Researcher: The target is a biotin-requiring enzyme, possibly one domain of it: MTQVPFPALSRKDPTARGVVATWFVRDGERVEAEQVLAEVQVDKVTVEVPAPTAGVVTLLVEEGAEAAQGDVIATISRNDARPYGA

The starting nanobody, numbered sequentially like the target, is: EVQLVESGGGLVQPGGSLTLSCAASGFKFRLYIMAWYRQAPGKKRELVAGITSFGYTEYADSVKGRFTISRDNAKNSVYLQMNSLRAEDTAVYYCAAAINFGNFDEEKFDYWGQGTLVTVSS

Computed backbone of the complex, before any changes:
């Protein structure tokens, strides 16, 4: 299982919080490596968050919700396992 | 096929300068963090400098003020400008790439170049 963290957008201010601005995928969707999953925002900086690997994504943070830099915002199962009774 | 190809290494005198280049292919470069690592004989490989997909940079304390990392997403390339070189900078320098990364931990990097040798003669 691969964790997808909120990227570290400011190393000088690790306490800066951001938001998951947009999810481009749905919970439980199969994604490919390099597929853009979300846009996130800290201090007017918007950054794309790509999938680090292929697999089934589980979303942990709702669109519009606040998150800290480094929080896990999604996971990807690289084995074809279903997160909810697939 | 993913490739990271370093160039620009060589023999240089102390106090000299070199520019290392790393040309990337086979992946969506703009989505990756890039780093330069180095390994001297008998030493562990260590981070020299890193740059995120959005341009934030980090440097090892030993190179701050002397080395500058930069990237050019249009050319799929990352650079390391090395100034005021010292004998202790002698090492093989590696370009590395990782996707969606919170820090520059070596274990997070998926792709590595074959390295380019920098020798600073005393």
């Amino acid at each position: 299982m691969t964790q997808v963290p909120f990227p570290a957008l400011s190393r000088k201010d690790p306490t800066a919080r951001g938001v998951v601005a947009t999810w481009f995928v749905r919970d439980g969707e199969r994604v490919e490596a390099e597929q853009v999953l979300a846009e996130v925002q800290v201090d007017k900086v918007t950054v794309e968050v790509p999938a680090p690997t292929a697999g089934v994504v589980t979303l942990l943070v709702e669109e519009g919700a606040e998150a800290a830099q480094g929080d896990v915002i999604a996971t990807i199962s690289r084995n074809d396992a279903r997160p909810y009774g697939a | 096929e993913v490739q990271l190809v370093e160039s620009g290494g060589g023999l240089v005198q102390p106090g000299g300068s070199l520019t290392l280049s790393c040309a990337a292919s086979g992946f969506k470069f703009r989505l990756y963090i890039m780093a330069w690592y180095r390994q001297a004989p008998g030493k562990k490989r260590e981070l020299v400098a890193g740059i995120t997909s959005f341009g934030y940079t980090e440097y090892a304390d030993s190179v701050k003020g002397r080395f500058t990392i930069s990237r050019d997403n249009a050319k799929n390339s990352v650079y390391l400008q090395m100034n005021s070189l010292r004998a202790e900078d002698t090492a093989v320098y590696y370009c590395a790439a990782a996707i969606n990364f919170g820090n520059f931990d070596e274990e997070k990097f998926d792709y590595w170049g074959q390295g380019t040798l920098v020798t600073v003669s005393s």

Modeller: All structures and effects here come from comparing computed predictions, not from measurements.

Researcher: What does K28P/I99N, in the binder's CDR1 and CDR3 loops, do?

Modeller: Predicted binding is greatly reduced. Binder K28 lies against target E34 and makes a backbone hydrogen bond to it, while I99 touches target E34, P50 and P52. The variant cannot be placed reliably. Proline may disturb the backbone bond, and polar asparagine may suit the proline rings poorly.

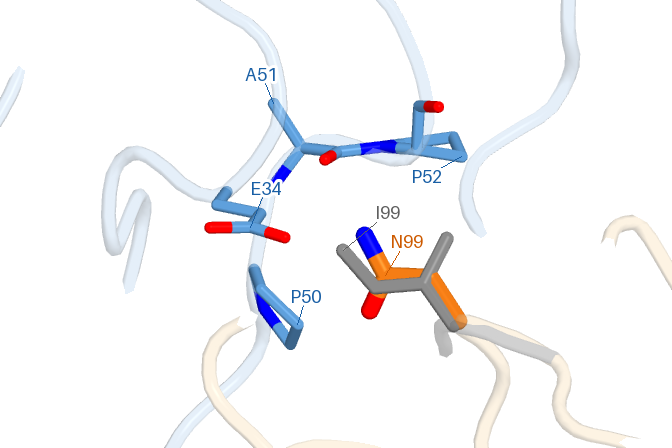
I99N is overlaid on the earlier pose near target E34, P50 and P52, with the old side chain gray, the new orange and target residues blue. Throughout, dashed lines are the polar contacts of just the one model drawn; only those that persist from model to model count as bonds in the text.

Researcher: And N100I, in CDR3?

Modeller: Predicted binding is improved, and this becomes the working design. The asparagine only grazes target P5, and isoleucine holds no steady contact, so the contacts don't explain the gain.

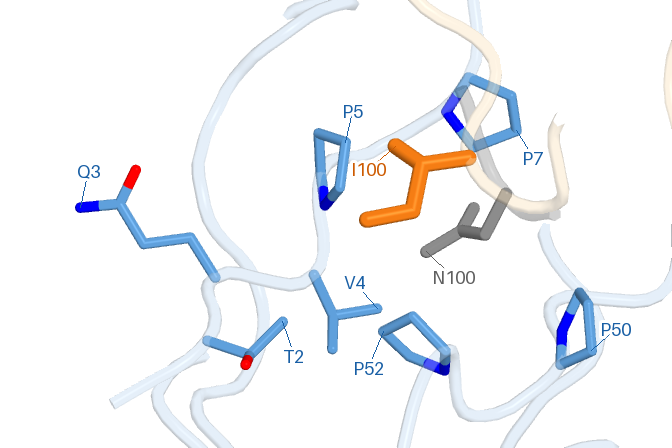
N100I is shown near target V4, P5, P7, P50 and P52.

Researcher: What about R30Q, in CDR1?

Modeller: It is predicted to be very damaging. Binder R30 forms a salt bridge with E48 on a target strand, whereas neutral glutamine finds no lasting partner. Losing the charge pair probably outweighs a new contact between binder F54 and target A8.

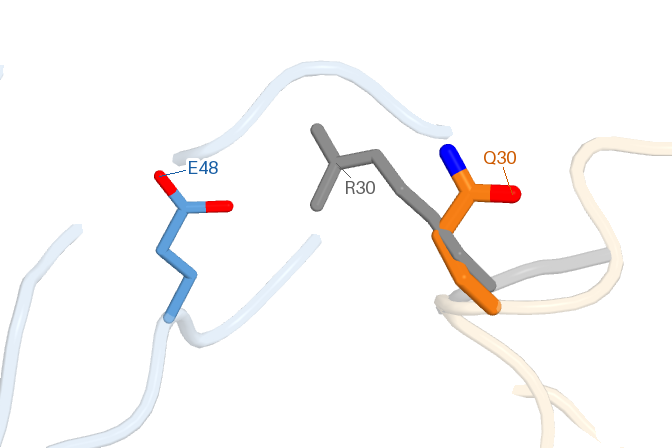
R30Q is shown beside target E48.

Researcher: How does F27R/Y56F, spanning CDR1 and CDR2, fare?

Modeller: Predicted binding is sharply reduced. Beforehand, binder F27 brushes target E34 and Y56 rests against target R11; afterwards, the binder's placement is uncertain. Either the added charge or the missing hydroxyl could be responsible.

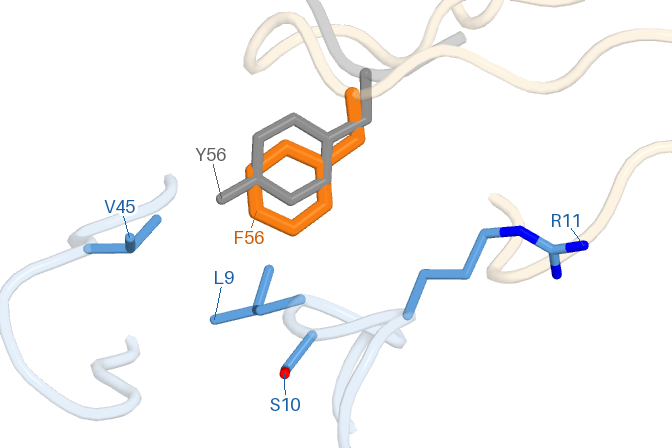
Y56F appears with target L9, S10, R11 and V45.

Researcher: And S53L/Y56D, both in CDR2?

Modeller: The pair is predicted to be highly damaging, leaving no dependable bound arrangement. Binder S53 skims target V47, and leucine may be too bulky there. Aspartate could in principle pair with target R11, but it removes the ring lying against that arginine.

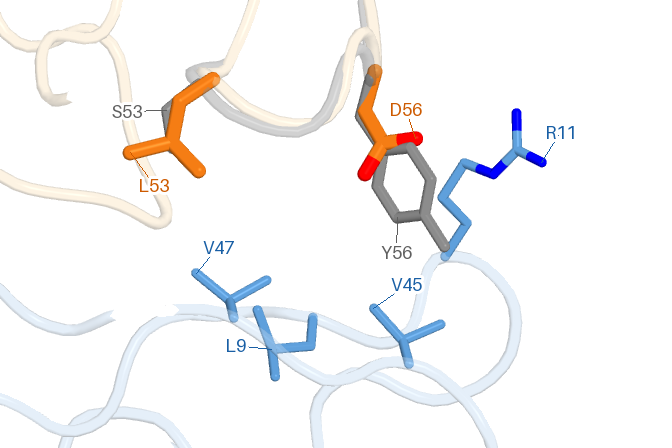
S53L/Y56D is overlaid on the earlier pose near target L9, R11, V45 and V47.

Researcher: What happens with S53I/I100M?

Modeller: Predicted binding is much reduced. Binder S53 has only its glancing contact and I100 no steady one, and the variant cannot be positioned reliably, so contacts explain little. Crowding at 53 is one possibility.

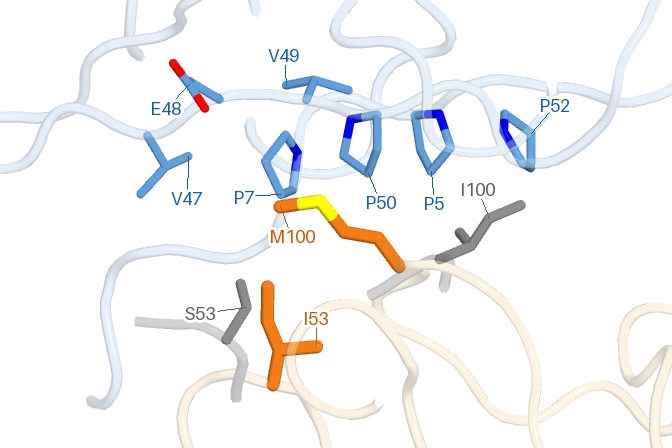
S53I/I100M appears with target P5, P7, V47, P50 and P52.

Researcher: And L31P, in CDR1?

Modeller: This mutation is predicted to be severely damaging. Binder L31 nestles against target E34 and P50, and with proline no clear binding position emerges. Proline likely removes that packing and constrains the loop.

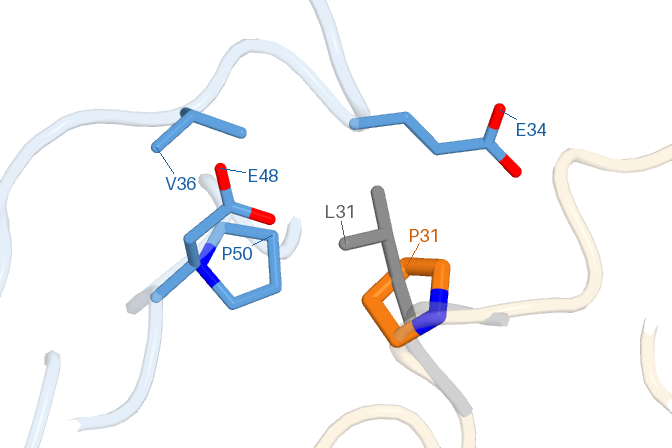
L31P is overlaid on the earlier pose near target E34, V36, E48 and P50.

Researcher: What about Y56V/F101V, in CDR2 and CDR3?

Modeller: Predicted binding is reduced. Binder V56 still meets target R11, but position 101 trades packing against target P7 for a faint touch on P5. Binder F54 gains target P7 and A8, and binder E58 gains packing against R11, apparently too little to replace two aromatic rings.

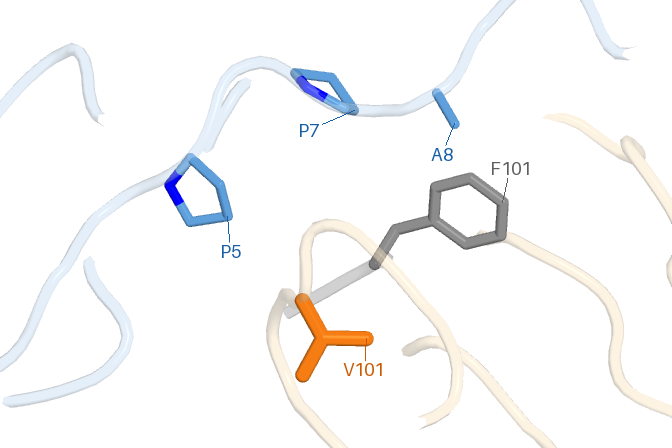
F101V is shown with target P5, P7 and A8.

Researcher: How about F54M/Y56D, within CDR2?

Modeller: It greatly reduces predicted binding. Binder F54 covers target L9 and V47, and Y56 lies along target R11. Without both rings, the modelled complex is unreliable. Their broad surfaces probably matter, though their contributions cannot be separated.

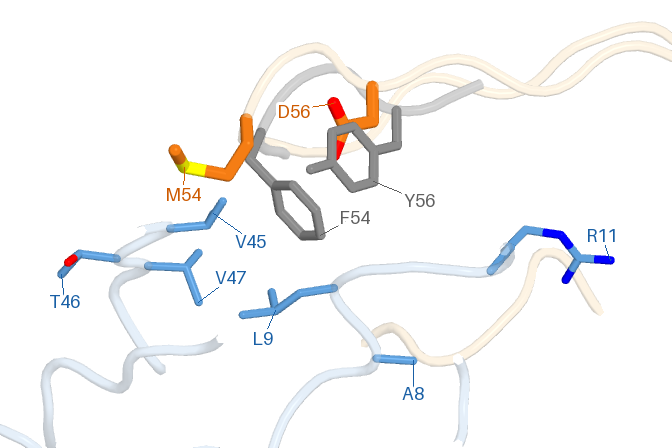
F54M/Y56D appears with target L9, R11, V45 and V47.

Researcher: And S53F/Y56W?

Modeller: Predicted binding is strongly reduced. Yet binder F53 presses against target V47, which serine hardly reaches, and W56 keeps target R11 while adding A8. These contacts don't account for the loss, and show that touching more of the target need not help.

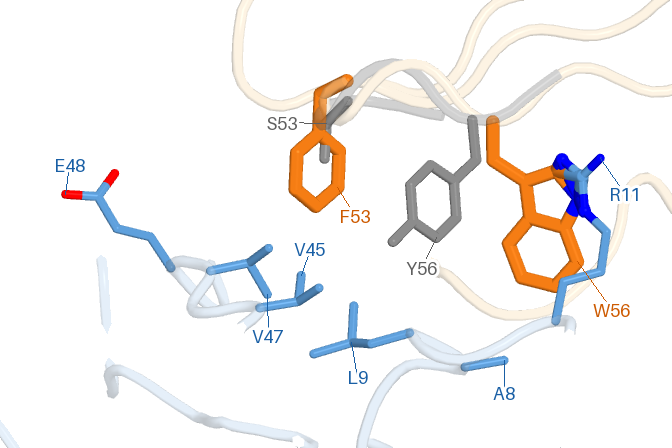
S53F/Y56W is shown near target A8, R11 and V47.

Researcher: What does K28Y/Y56F do?

Modeller: It is predicted to be very damaging. The original residues engage target E34 and R11 respectively, and the variant has no trustworthy placement. Both variants containing Y56F fare badly, which casts suspicion on losing the hydroxyl, but neither isolates it.

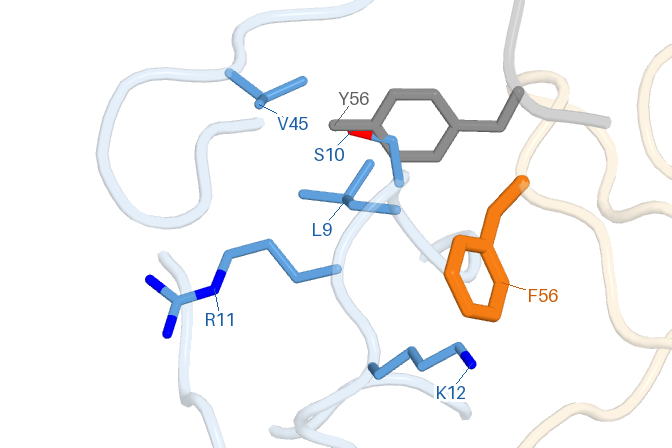
Y56F appears near target L9, R11, K12 and V45.

Researcher: And A98Q/G102T, in CDR3?

Modeller: Predicted binding is greatly improved, and both mutations join N100I in the working design. Binder G102 has no steady contact just beforehand, whereas T102 leans on target P5 and makes a backbone hydrogen bond to R11. Binder F101 leaves target P7, gaining R11 packing and a backbone-to-backbone hydrogen bond with A8. CDR3 seems better seated along this target loop. Position 98 makes no steady contact either way, but could contribute indirectly.

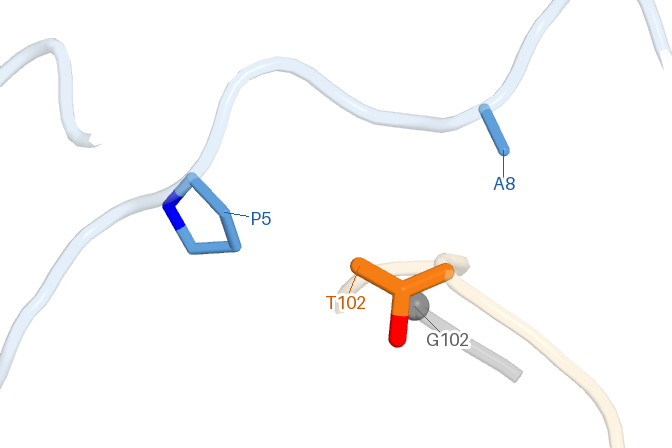
G102T is shown with target P5 and A8.

Researcher: What about I33S/T102L, in CDR1 and CDR3?

Modeller: The pair is predicted to be advantageous, and the working design takes both. Binder L102 retains the contacts with target P5 and R11, while neither residue at 33 steadily touches the target. Binder I100 gains target P50 as I99 loses target E34. Leucine may suit the nonpolar P5 ring better, but either mutation could supply the gain.

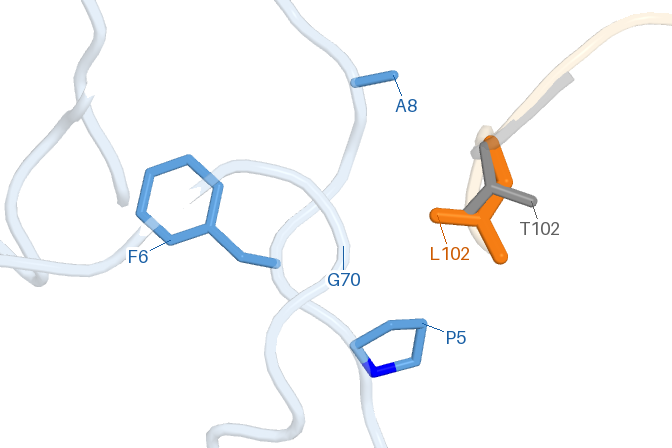
T102L appears with target P5, F6, A8 and G70.

Researcher: How does I100P/L102Y fare?

Modeller: Predicted binding is heavily reduced. Binder I100 by now contacts target V4, P5, P7, P50 and P52; proline keeps only P50, adding a backbone bond with A8. Binder Y102 loses target P5 and R11 and merely grazes A8. The binder shifts, parting its Y56 from target R11 and its F101 from target A8. New contacts at binder L31 and Y56 apparently cannot compensate.

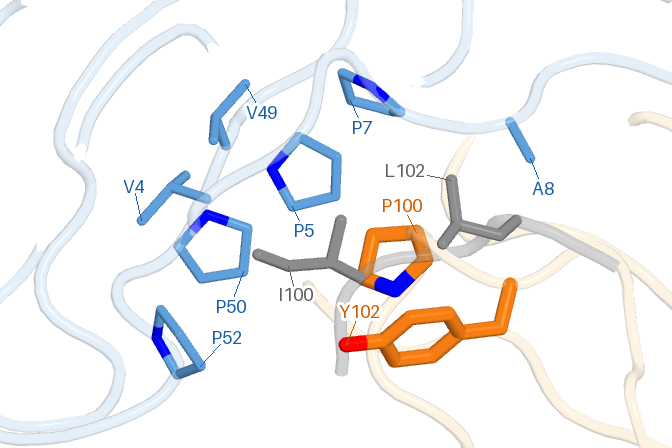
I100P/L102Y is shown near target V4, P5, P7, A8, P50 and P52.

Researcher: And I100L/L102I?

Modeller: The swap is predicted to be damaging. Binder L100 loses target P7 and P50, while I102 gains P7 but drops the hydrogen bond to target R11. Binder F101 also loses R11. Since these side chains are isomers, branching seems to matter beyond hydrophobicity.

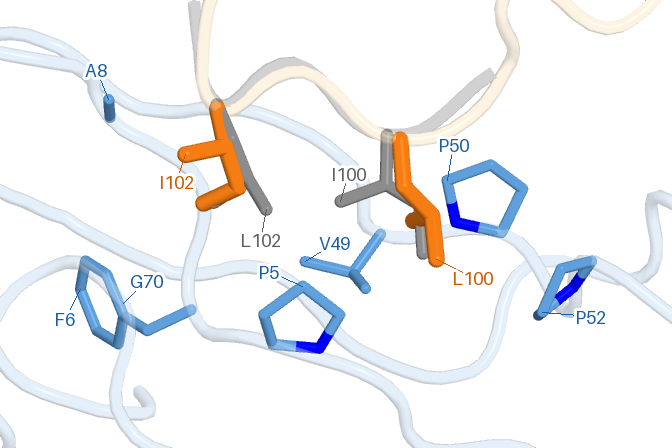
I100L/L102I appears with target P5, A8, P50 and P52.

Researcher: What does F101W do?

Modeller: Predicted binding is sharply reduced. Tryptophan still touches target A8 and R11, but the backbone bond with A8 disappears, and binder I100 loses target P7 and P50. The larger ring probably displaces the loop.

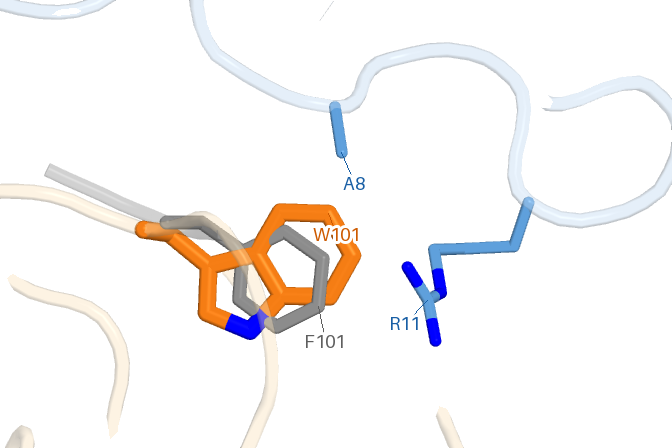
F101W is shown beside target A8 and R11.

Researcher: And I100L/N103E, in CDR3?

Modeller: This reduces predicted binding. Binder L100 keeps target P5 and P52 but loses V4, P7 and P50. Glutamate at 103, like asparagine, only skims target R11 and forms no salt bridge. Poorer packing at 100 is a plausible cause, though not an isolated one.

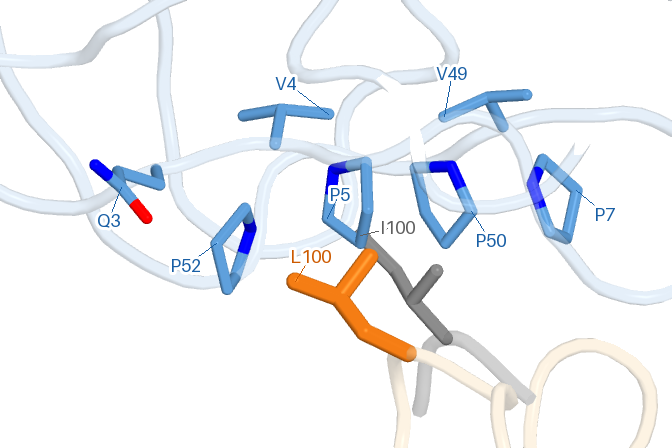
I100L appears near target V4, P5, P7, P50 and P52.

Researcher: Which design ranks highest overall?

Modeller: The one carrying I33S/A98Q/N100I/G102L, whose predicted binding is greatly improved over the start: EVQLVESGGGLVQPGGSLTLSCAASGFKFRLYSMAWYRQAPGKKRELVAGITSFGYTEYADSVKGRFTISRDNAKNSVYLQMNSLRAEDTAVYYCAAQIIFLNFDEEKFDYWGQGTLVTVSS

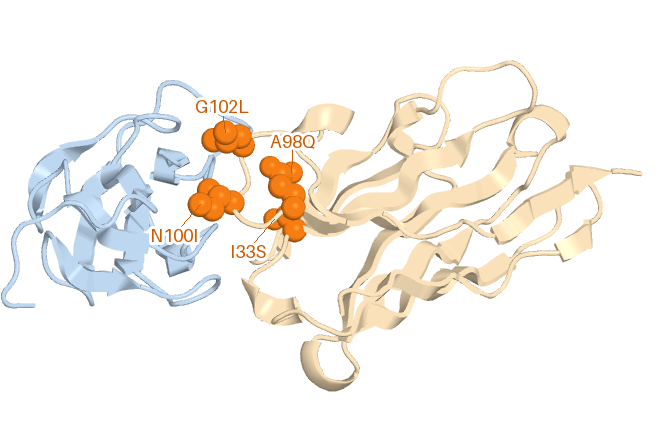
The final complex shows the target pale blue, the binder pale orange and side chains differing from the start as orange spheres.

Researcher: What does this target want from a binder?

Modeller: The predictions favor a hydrophobic CDR3 fitted to the target's proline-rich surface. Binder I99 and I100 cover target P50 and P52, with I100 extending to V4, P5 and P7. Binder F101 and L102 add packing and backbone hydrogen bonds to target A8 and R11 respectively.

In CDR1, they favor positive R30 opposite target E48, and K28, L31 and Y32 around target E34. In CDR2, they favor aromatic F54 on target L9 and V47, with Y56 against target R11 and acidic E58 forming a salt bridge to it.

Single mutations argue against neutralizing binder position 30, proline at 31 and tryptophan at 101. Paired mutations suggest, less directly, avoiding bulk at 53 and replacements for Y56 or I100.